Student: What are we starting from? I have the target, a DUF2267 domain-containing protein from an Anaerolineae bacterium: MRHTPFWVRRDRMTKDEFLNAVQERLNLADKDEAETAVRSVLAATADRLTPEEANDLASQLPHELAEFIRRRPGGVQKMDYDTYIARIQHDLDLADPAQAERVARGVLSVVRDAVGEGEWQDVVSQMPMDMKEMFIQV

And here is the starting design, a 91-residue minibinder: DYSGMSPAELAEALDRLKEMKAFLDRKEKRITRTIPAREAKMARMEANGEAEGNEEYEDLLQENADSKAYLPQAKIDQKINAKKIAAVQAQ

The predicted pose of the binder on its target:
Amino acid sequence: MRHTPFWVRRDRMTKDEFLNAVQERLNLADKDEAETAVRSVLAATADRLTPEEANDLASQLPHELAEFIRRRPGGVQKMDYDTYIARIQHDLDLADPAQAERVARGVLSVVRDAVGEGEWQDVVSQMPMDMKEMFIQV
Amino acid sequence: DYSGMSPAELAEALDRLKEMKAFLDRKEKRITRTIPAREAKMARMEANGEAEGNEEYEDLLQENADSKAYLPQAKIDQKINAKKIAAVQAQ
């Protein structure tokens, strides 16, 4: 039965399934590289969200990633698009911001697939105007 | 400097410069579109009496000032990248 696409399932995605999806989408060498990318993008994303929204997002992600998000200090960090991308570029030691944007979009597309449409829209609604376009188009 | 690169190295460099071009073009377009969008929102907030002491309004004001200051640099970055592409293609 070819039939139930992974993303139609009712069950929450496991960490391994999440990292496999990211690795494939970004053509990464291994799961350690995928996990490093995921943690950087999730940290930057969660820090832009209110604590309540970050917790709601975490509740729909694999348990280990959810705990990573929940351990972060509270409070919204003001962050424009350029700062968001530069932070990811720095965290991952990437050669340029174009690579950081590609990584961010790849990880966020898996996040979108893992969470419900309502939660994804809540995340998008909290983004500043200059970031919303990227989040809408993942 | 692209002299001394193999054909394979030049092809890889060009691919990365084209990816950078796409990124810079998206960035310039985003900045150009969001300036009037922010100004429209700020004008509405002013008309509704929501500007004074409002953190959201002050954030928009600062973001817009930063965007206007950055836009000339974004266009310079596009020109620099275009020169790099031309240099690689001339090899």
């Amino acid at each position: 039965m070819r039939h139930t696409p992974f993303w139609v399932r009712r069950d929450r995605m496991t960490k391994d399934e999440f990292l496999n999806a990211v690795q494939e989408r970004l053509n990464l060498a291994d799961k350690d590289e995928a996990e490093t990318a995921v943690r950087s993008v999730l940290a930057a994303t969660a820090d832009r969200l209110t604590p309540e929204e970050a917790n709601d997002l975490a509740s729909q992600l694999p348990h280990e990633l959810a705990e990573f998000i929940r351990r972060r200090p509270g409070g919204v960090q003001k962050m424009d698009y350029d700062t968001y991308i530069a932070r990811i570029q720095h965290d991952l030691d990437l050669a340029d911001p174009a690579q950081a944007e590609r990584v961010a979009r790849g990880v966020l597309s898996v996040v979108r697939d893992a969470v419900g449409e309502g939660e994804w829209q809540d995340v998008v609604s909290q983004m500043p105007m200059d970031m919303k376009e990227m989040f809408i188009q993942v | 400097d692209y002299s001394g690169m193999s054909p394979a190295e030049l092809a890889e460099a060009l691919d990365r410069l084209k990816e950078m071009k796409a990124f810079l073009d998206r960035k310039e377009k985003r900045i150009t579109r969001t300036i009037p969008a922010r100004e429209a929102k700020m004008a509405r907030m002013e008309a509704n009496g929501e500007a004074e002491g409002n953190e959201e309004y002050e954030d928009l004001l600062q973001e817009n000032a930063d965007s206007k200051a950055y836009l000339p640099q974004a266009k310079i970055d596009q020109k620099i990248n275009a020169k790099k592409i031309a240099a690689v293609q001339a090899q």

Tutor: The binder's first helix runs from the target's Asp96 to Arg102 stretch, past Tyr81 and Asp82, to Met129, Asp130 and Glu133. Its second helix meets the target's Lys78 loop. All structures and outcomes here are predictions, with no measured affinities behind them. Each round is compared with the parent, the best design so far.

Student: What does changing the binder's arginine 30 to glutamine, in the first helix, do?

Tutor: It underperforms in silico. Arg30 lies against the target's Tyr81 and Asp130 and forms a salt bridge with Asp82. The variant cannot be placed reliably, but a neutral side chain probably serves this acidic patch less well.

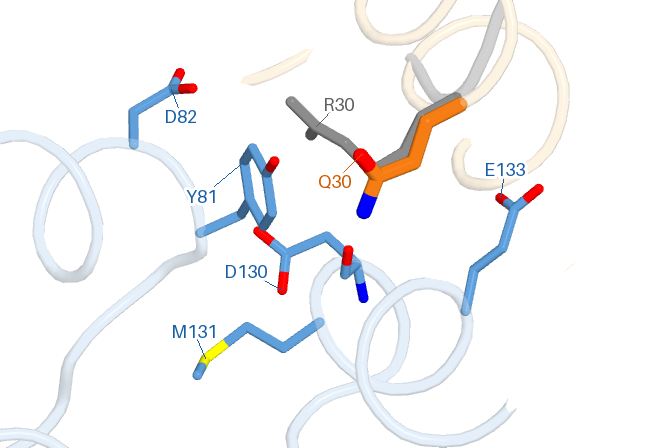
Arginine 30 to glutamine, overlaid on the parent's pose near target Tyr81, Asp82 and Asp130, with the old side chain gray, the new one orange and target residues blue. Dashes in these pictures mark polar contacts in a single prediction; the text follows the consensus of the predictions, so the two can differ.

Student: And glutamate 19 to arginine, on the same helix?

Tutor: That is predicted to bind worse. Glu19 pairs with the target's Arg102. No dependable pose emerges for the variant, though the reversal plausibly turns attraction into repulsion.

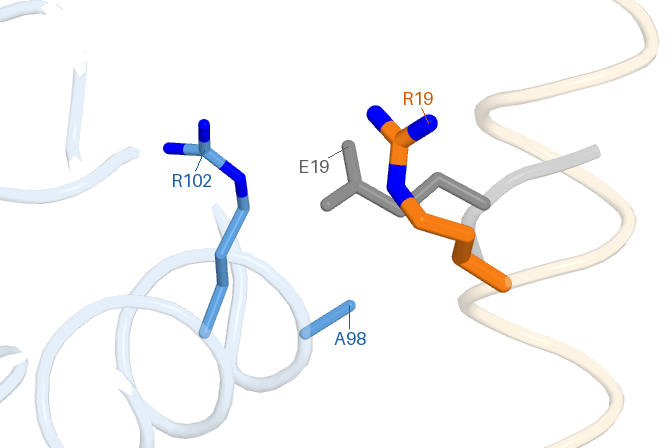
Glutamate 19 to arginine, beside target Ala98 and Arg102.

Student: What about alanine 37 to proline?

Tutor: The substitution is predicted to be damaging, and the binding pose becomes uncertain. Ala37 only grazes the target's Met129, so the likelier cause is proline disturbing the first helix, as it lacks a backbone hydrogen bond donor.

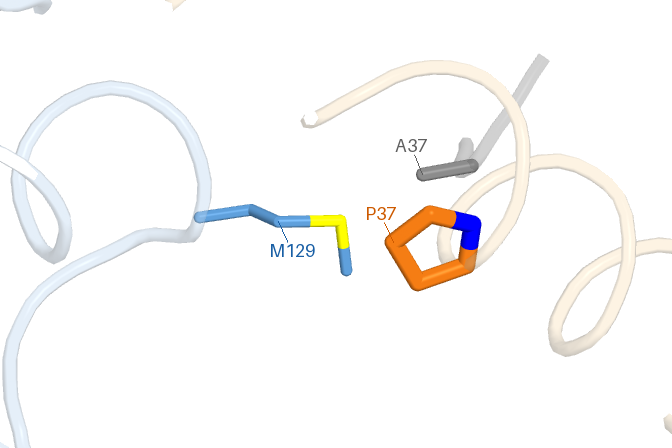
Alanine 37 to proline, near target Met129.

Student: In the second helix, how does aspartate 66 to asparagine fare?

Tutor: It outperforms the parent in silico and replaces it. Asp66 has no lasting target contact, whereas Asn66 brushes the target's Asp80, and the binder's Tyr70 gains a hydrogen bond to that aspartate. Removing a negative charge may let the helix settle against this acidic loop.

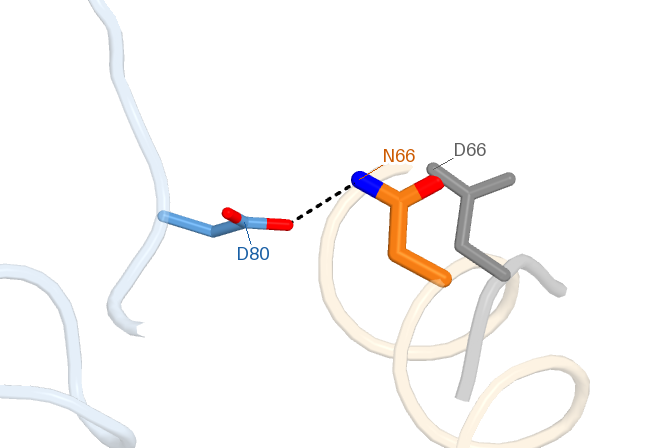
Aspartate 66 to asparagine, next to target Asp80.

Student: And glutamate 63 to asparagine, one turn away?

Tutor: This is a better predicted binder, so it carries forward. Glu63 lightly touches the target's Pro128 and Met129, and Asn63 only Pro128, which hardly explains the gain. Shedding another negative charge near an acidic surface may help.

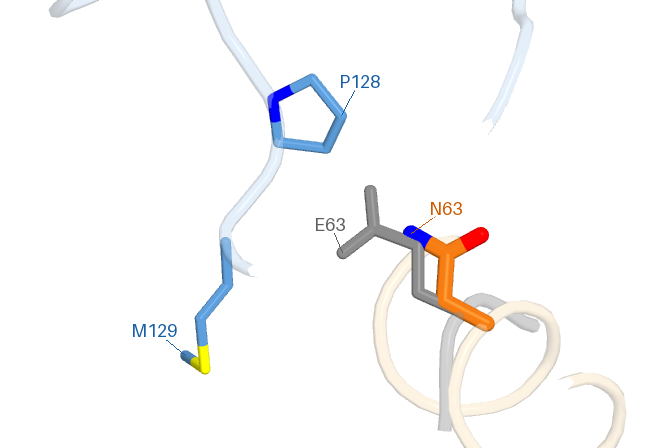
Glutamate 63 to asparagine, with target Pro128 and Met129.

Student: What happens with tyrosine 70 to tryptophan?

Tutor: It is predicted to bind more tightly and becomes the parent. Tyr70 hydrogen bonds to the target's Asp80 and rests on Asp80 and Asp82. Trp70 covers Asp82, Thr83 and Ala86, with a hydrogen bond to Thr83. The broader ring seems to suit this helical surface, even though the binder's Lys27 and Asp59 trade away their salt bridges to Asp82 and Lys78.

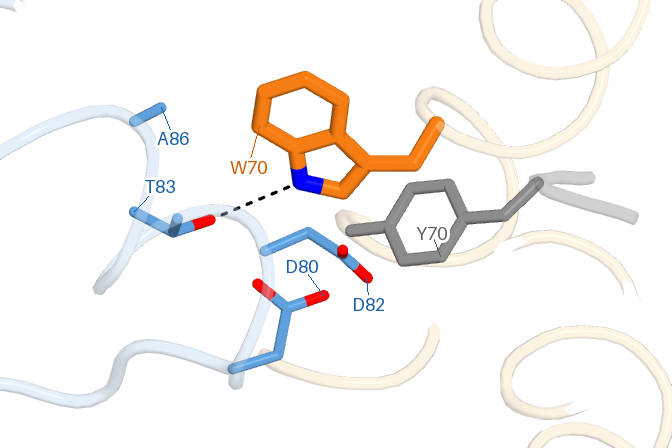
Tyrosine 70 to tryptophan, among target Asp80, Asp82, Thr83 and Ala86.

Student: Back in the first helix, what about arginine 26 to lysine?

Tutor: The variant is predicted to bind far more weakly. Both side chains form a salt bridge with the target's Glu101, but Lys26 also comes close to the target's Arg105. That repulsion may contribute, so keeping the charge does not guarantee keeping the fit.

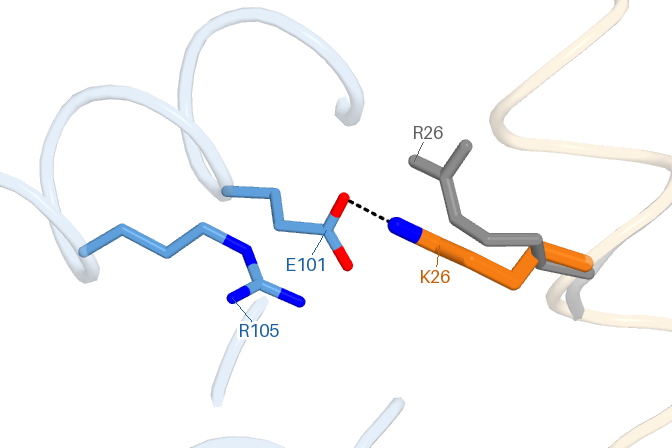
Arginine 26 to lysine, near target Glu101 and Arg105.

Student: How about arginine 16 to serine?

Tutor: It makes a poorer predicted binder. In this parent, Arg16 sits near the target's like-charged Arg102, and Ser16 makes no stable contact, so the result is not obvious. However, Arg16 pairs with the target's Asp96 in the starting design, and serine cannot offer that salt bridge.

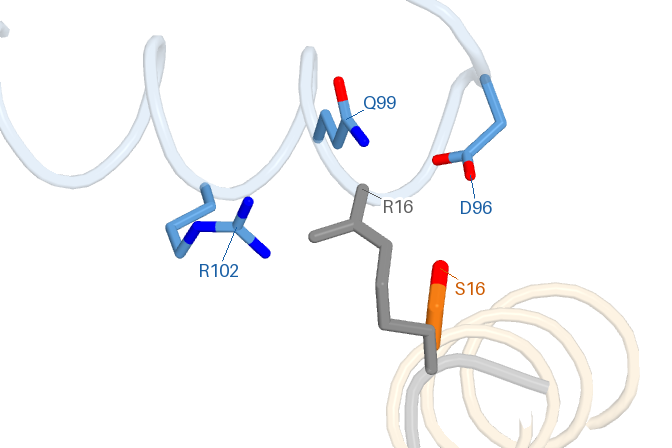
Arginine 16 to serine, with target Asp96, Gln99 and Arg102.

Student: And aspartate 59 to glutamine, in the second helix?

Tutor: It underperforms badly in silico. Asp59 now forms a salt bridge with the target's Arg48 and leans on Lys78. The variant has no trustworthy pose, but the charge probably matters because, unlike positions 63 and 66, this one faces basic residues.

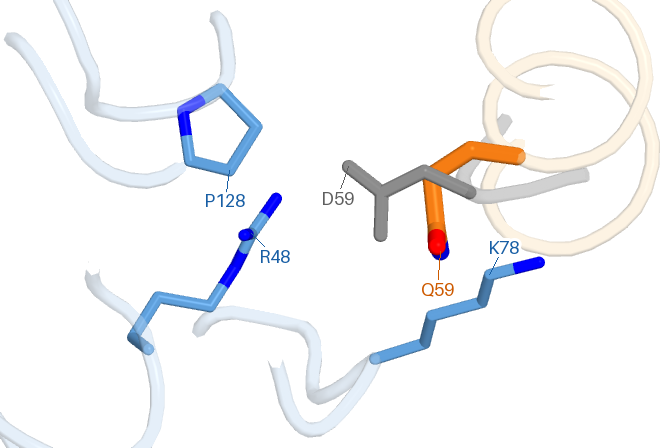
Aspartate 59 to glutamine, near target Arg48, Lys78 and Pro128.

Student: What about its neighbor, glutamate 58 to serine?

Tutor: That is predicted to be tolerated, with no clear gain, so the parent stays. Either side chain only skims the target's Lys78, suggesting a peripheral position. The binder's Gln62 picks up a hydrogen bond to the Lys78 backbone, without evident benefit.

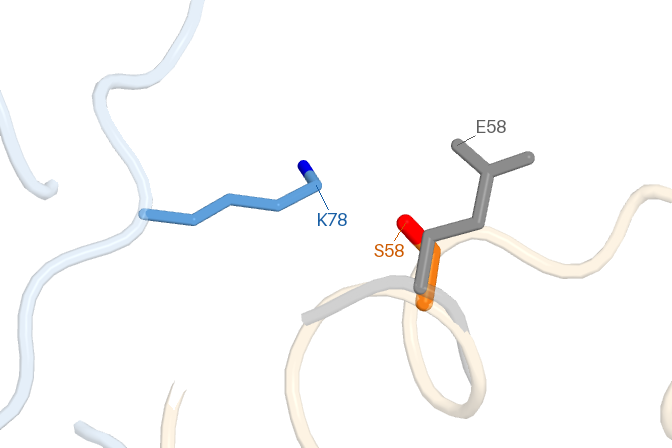
Glutamate 58 to serine, beside target Lys78.

Student: Suppose phenylalanine 23 to tyrosine comes together with threonine 34 to valine?

Tutor: The pair is predicted to be advantageous, and both carry forward. Tyr23 keeps the ring's seat on the target's Pro97, Ala98 and Glu101, and Val34 stays against Met129 and Asp130. A hydroxyl may suit the polar rim near Glu101, and valine the greasy methionine, but neither substitution can be credited separately. The binder's Glu19 also gains contact with Ala98, and Gln62 bonds to the Lys78 backbone.

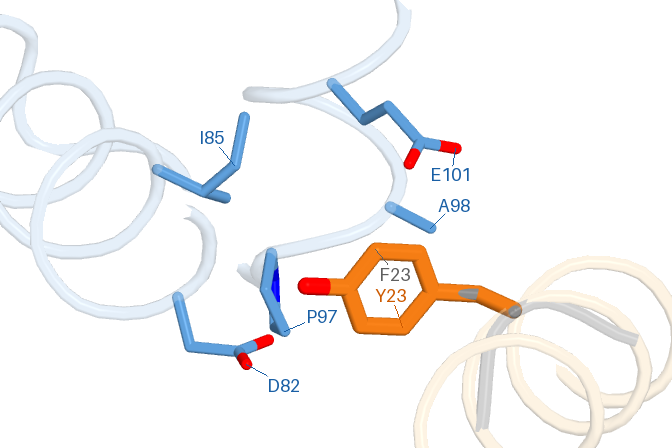
Phenylalanine 23 to tyrosine, with target Asp82, Ile85, Pro97, Ala98 and Glu101.

Student: What about glutamate 19 to arginine combined with arginine 38 to tyrosine?

Tutor: Together they are predicted to bind much worse. Arg19 loses the salt bridge to the target's Arg102. Tyr38, also in the first helix, stays on Met129 but swaps a salt bridge with Asp130 for hydrogen bonds. The binder's Gln62 and Asn63 lose their bonds to the Lys78 and Asp80 backbone too. Arg19 was already unfavorable alone, so the tyrosine's share is unclear.

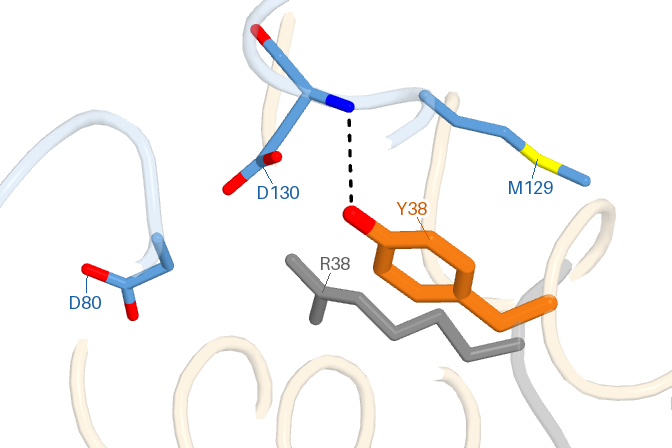
Arginine 38 to tyrosine, near target Asp80, Met129 and Asp130.

Student: And arginine 38 to threonine by itself?

Tutor: It is a far poorer predicted binder. Thr38 scarcely reaches the target's Met129, the Asp130 salt bridge disappears, and the binder's Gln62 lets go of Lys78. Arginine apparently supplies both a long stalk for the methionine and a charged tip for the aspartate.

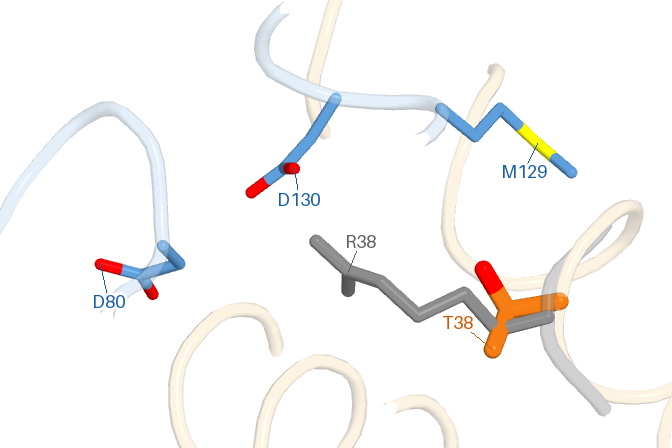
Arginine 38 to threonine, with target Asp80, Met129 and Asp130.

Student: How do arginine 16 to alanine and aspartate 59 to phenylalanine do together?

Tutor: They are predicted to be severely damaging, leaving no convincing pose. In this parent, Arg16 pairs with the target's Asp96 and Asp59 with Arg48, and neither replacement can form a salt bridge. Earlier rounds suggest that both losses could contribute.

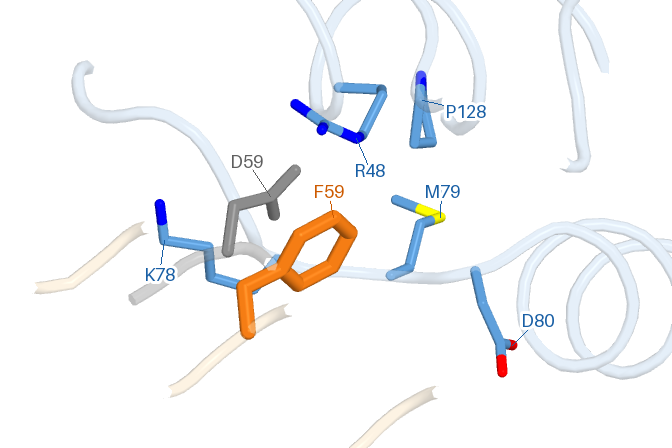
Aspartate 59 to phenylalanine, near target Arg48, Lys78, Met79, Asp80 and Pro128.

Student: What about arginine 16 to glutamine with tyrosine 23 to arginine?

Tutor: That design is predicted to bind much more weakly, and its placement is unresolved. It removes the charge facing the target's Asp96 and the ring lying on Pro97, Ala98 and Glu101. A flexible, charged arginine may cover that partly nonpolar patch poorly, though the two effects cannot be separated.

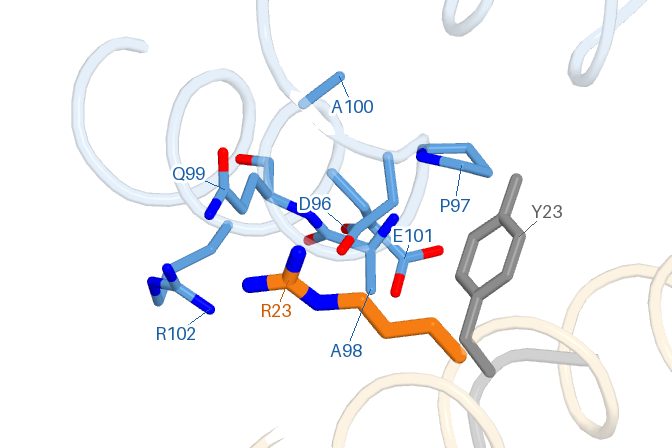
Tyrosine 23 to arginine, overlaid on the parent's pose along target Asp96 to Arg102.

Student: And arginine 16 to valine with glutamate 55 to lysine?

Tutor: This combination underperforms by a wide margin in silico. Val16 only brushes the target's Asp96. In the second helix, Glu55 pairs with the target's Lys78, whereas Lys55 merely grazes Val76 and Lys78. The binder's Asp59 also loses Arg48, and Gln62 loses Lys78. Like charges may push the helix from this loop, but the valine could share the blame.

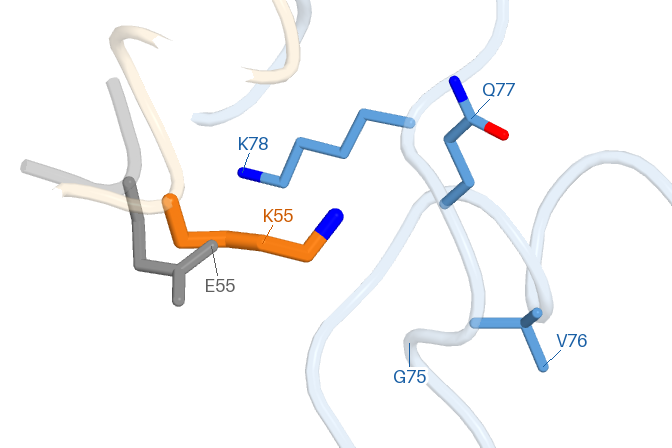
Glutamate 55 to lysine, beside target Gly75, Val76, Gln77 and Lys78.

Student: Which design comes out best overall?

Tutor: The one carrying Tyr23, Val34, Asn63, Asn66 and Trp70. It is predicted to bind far better than the start, with a confidently modelled interface. Its sequence is: DYSGMSPAELAEALDRLKEMKAYLDRKEKRITRVIPAREAKMARMEANGEAEGNEEYEDLLQNNANSKAWLPQAKIDQKINAKKIAAVQAQ

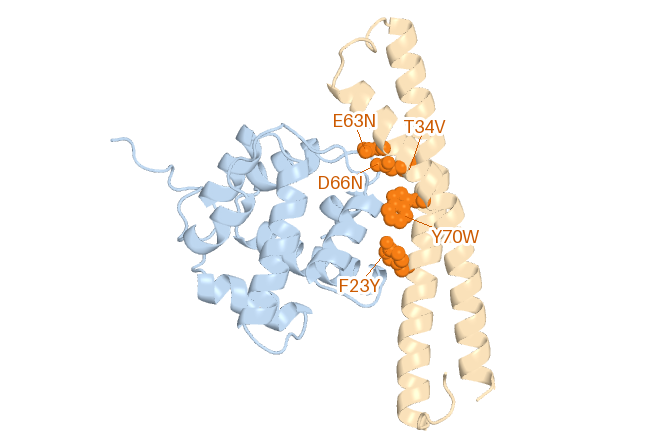
The final complex, with the target pale blue, the binder pale orange and side chains that differ from the start as orange spheres.

Student: So what does this target want from a binder?

Tutor: The predictions favor charges matched patch by patch. On the first helix, that means arginines at 16, 26, 30 and 38 for the target's Asp96, Glu101, Asp82 and Asp130, and glutamate at 19 for Arg102. Arg33 also pairs with Glu133, though it is never varied. Between these charges, the best design packs Met20 and an aromatic Tyr23 around the target's Pro97, and Val34 on Met129.

On the second helix, the predictions favor aspartate at 59 for the target's Arg48 and, less certainly, glutamate at 55 for Lys78. Near the target's Asp80 they favor neutral asparagines at 63 and 66, then a broad tryptophan at 70, which in the final model bonds to Asp80 and covers Asp82 and Ala86. Position 58 appears to have some freedom. They disfavor neutralizing or reversing the paired charges, shortening the interface arginines, even to lysine at 26, and putting proline into the first helix at 37.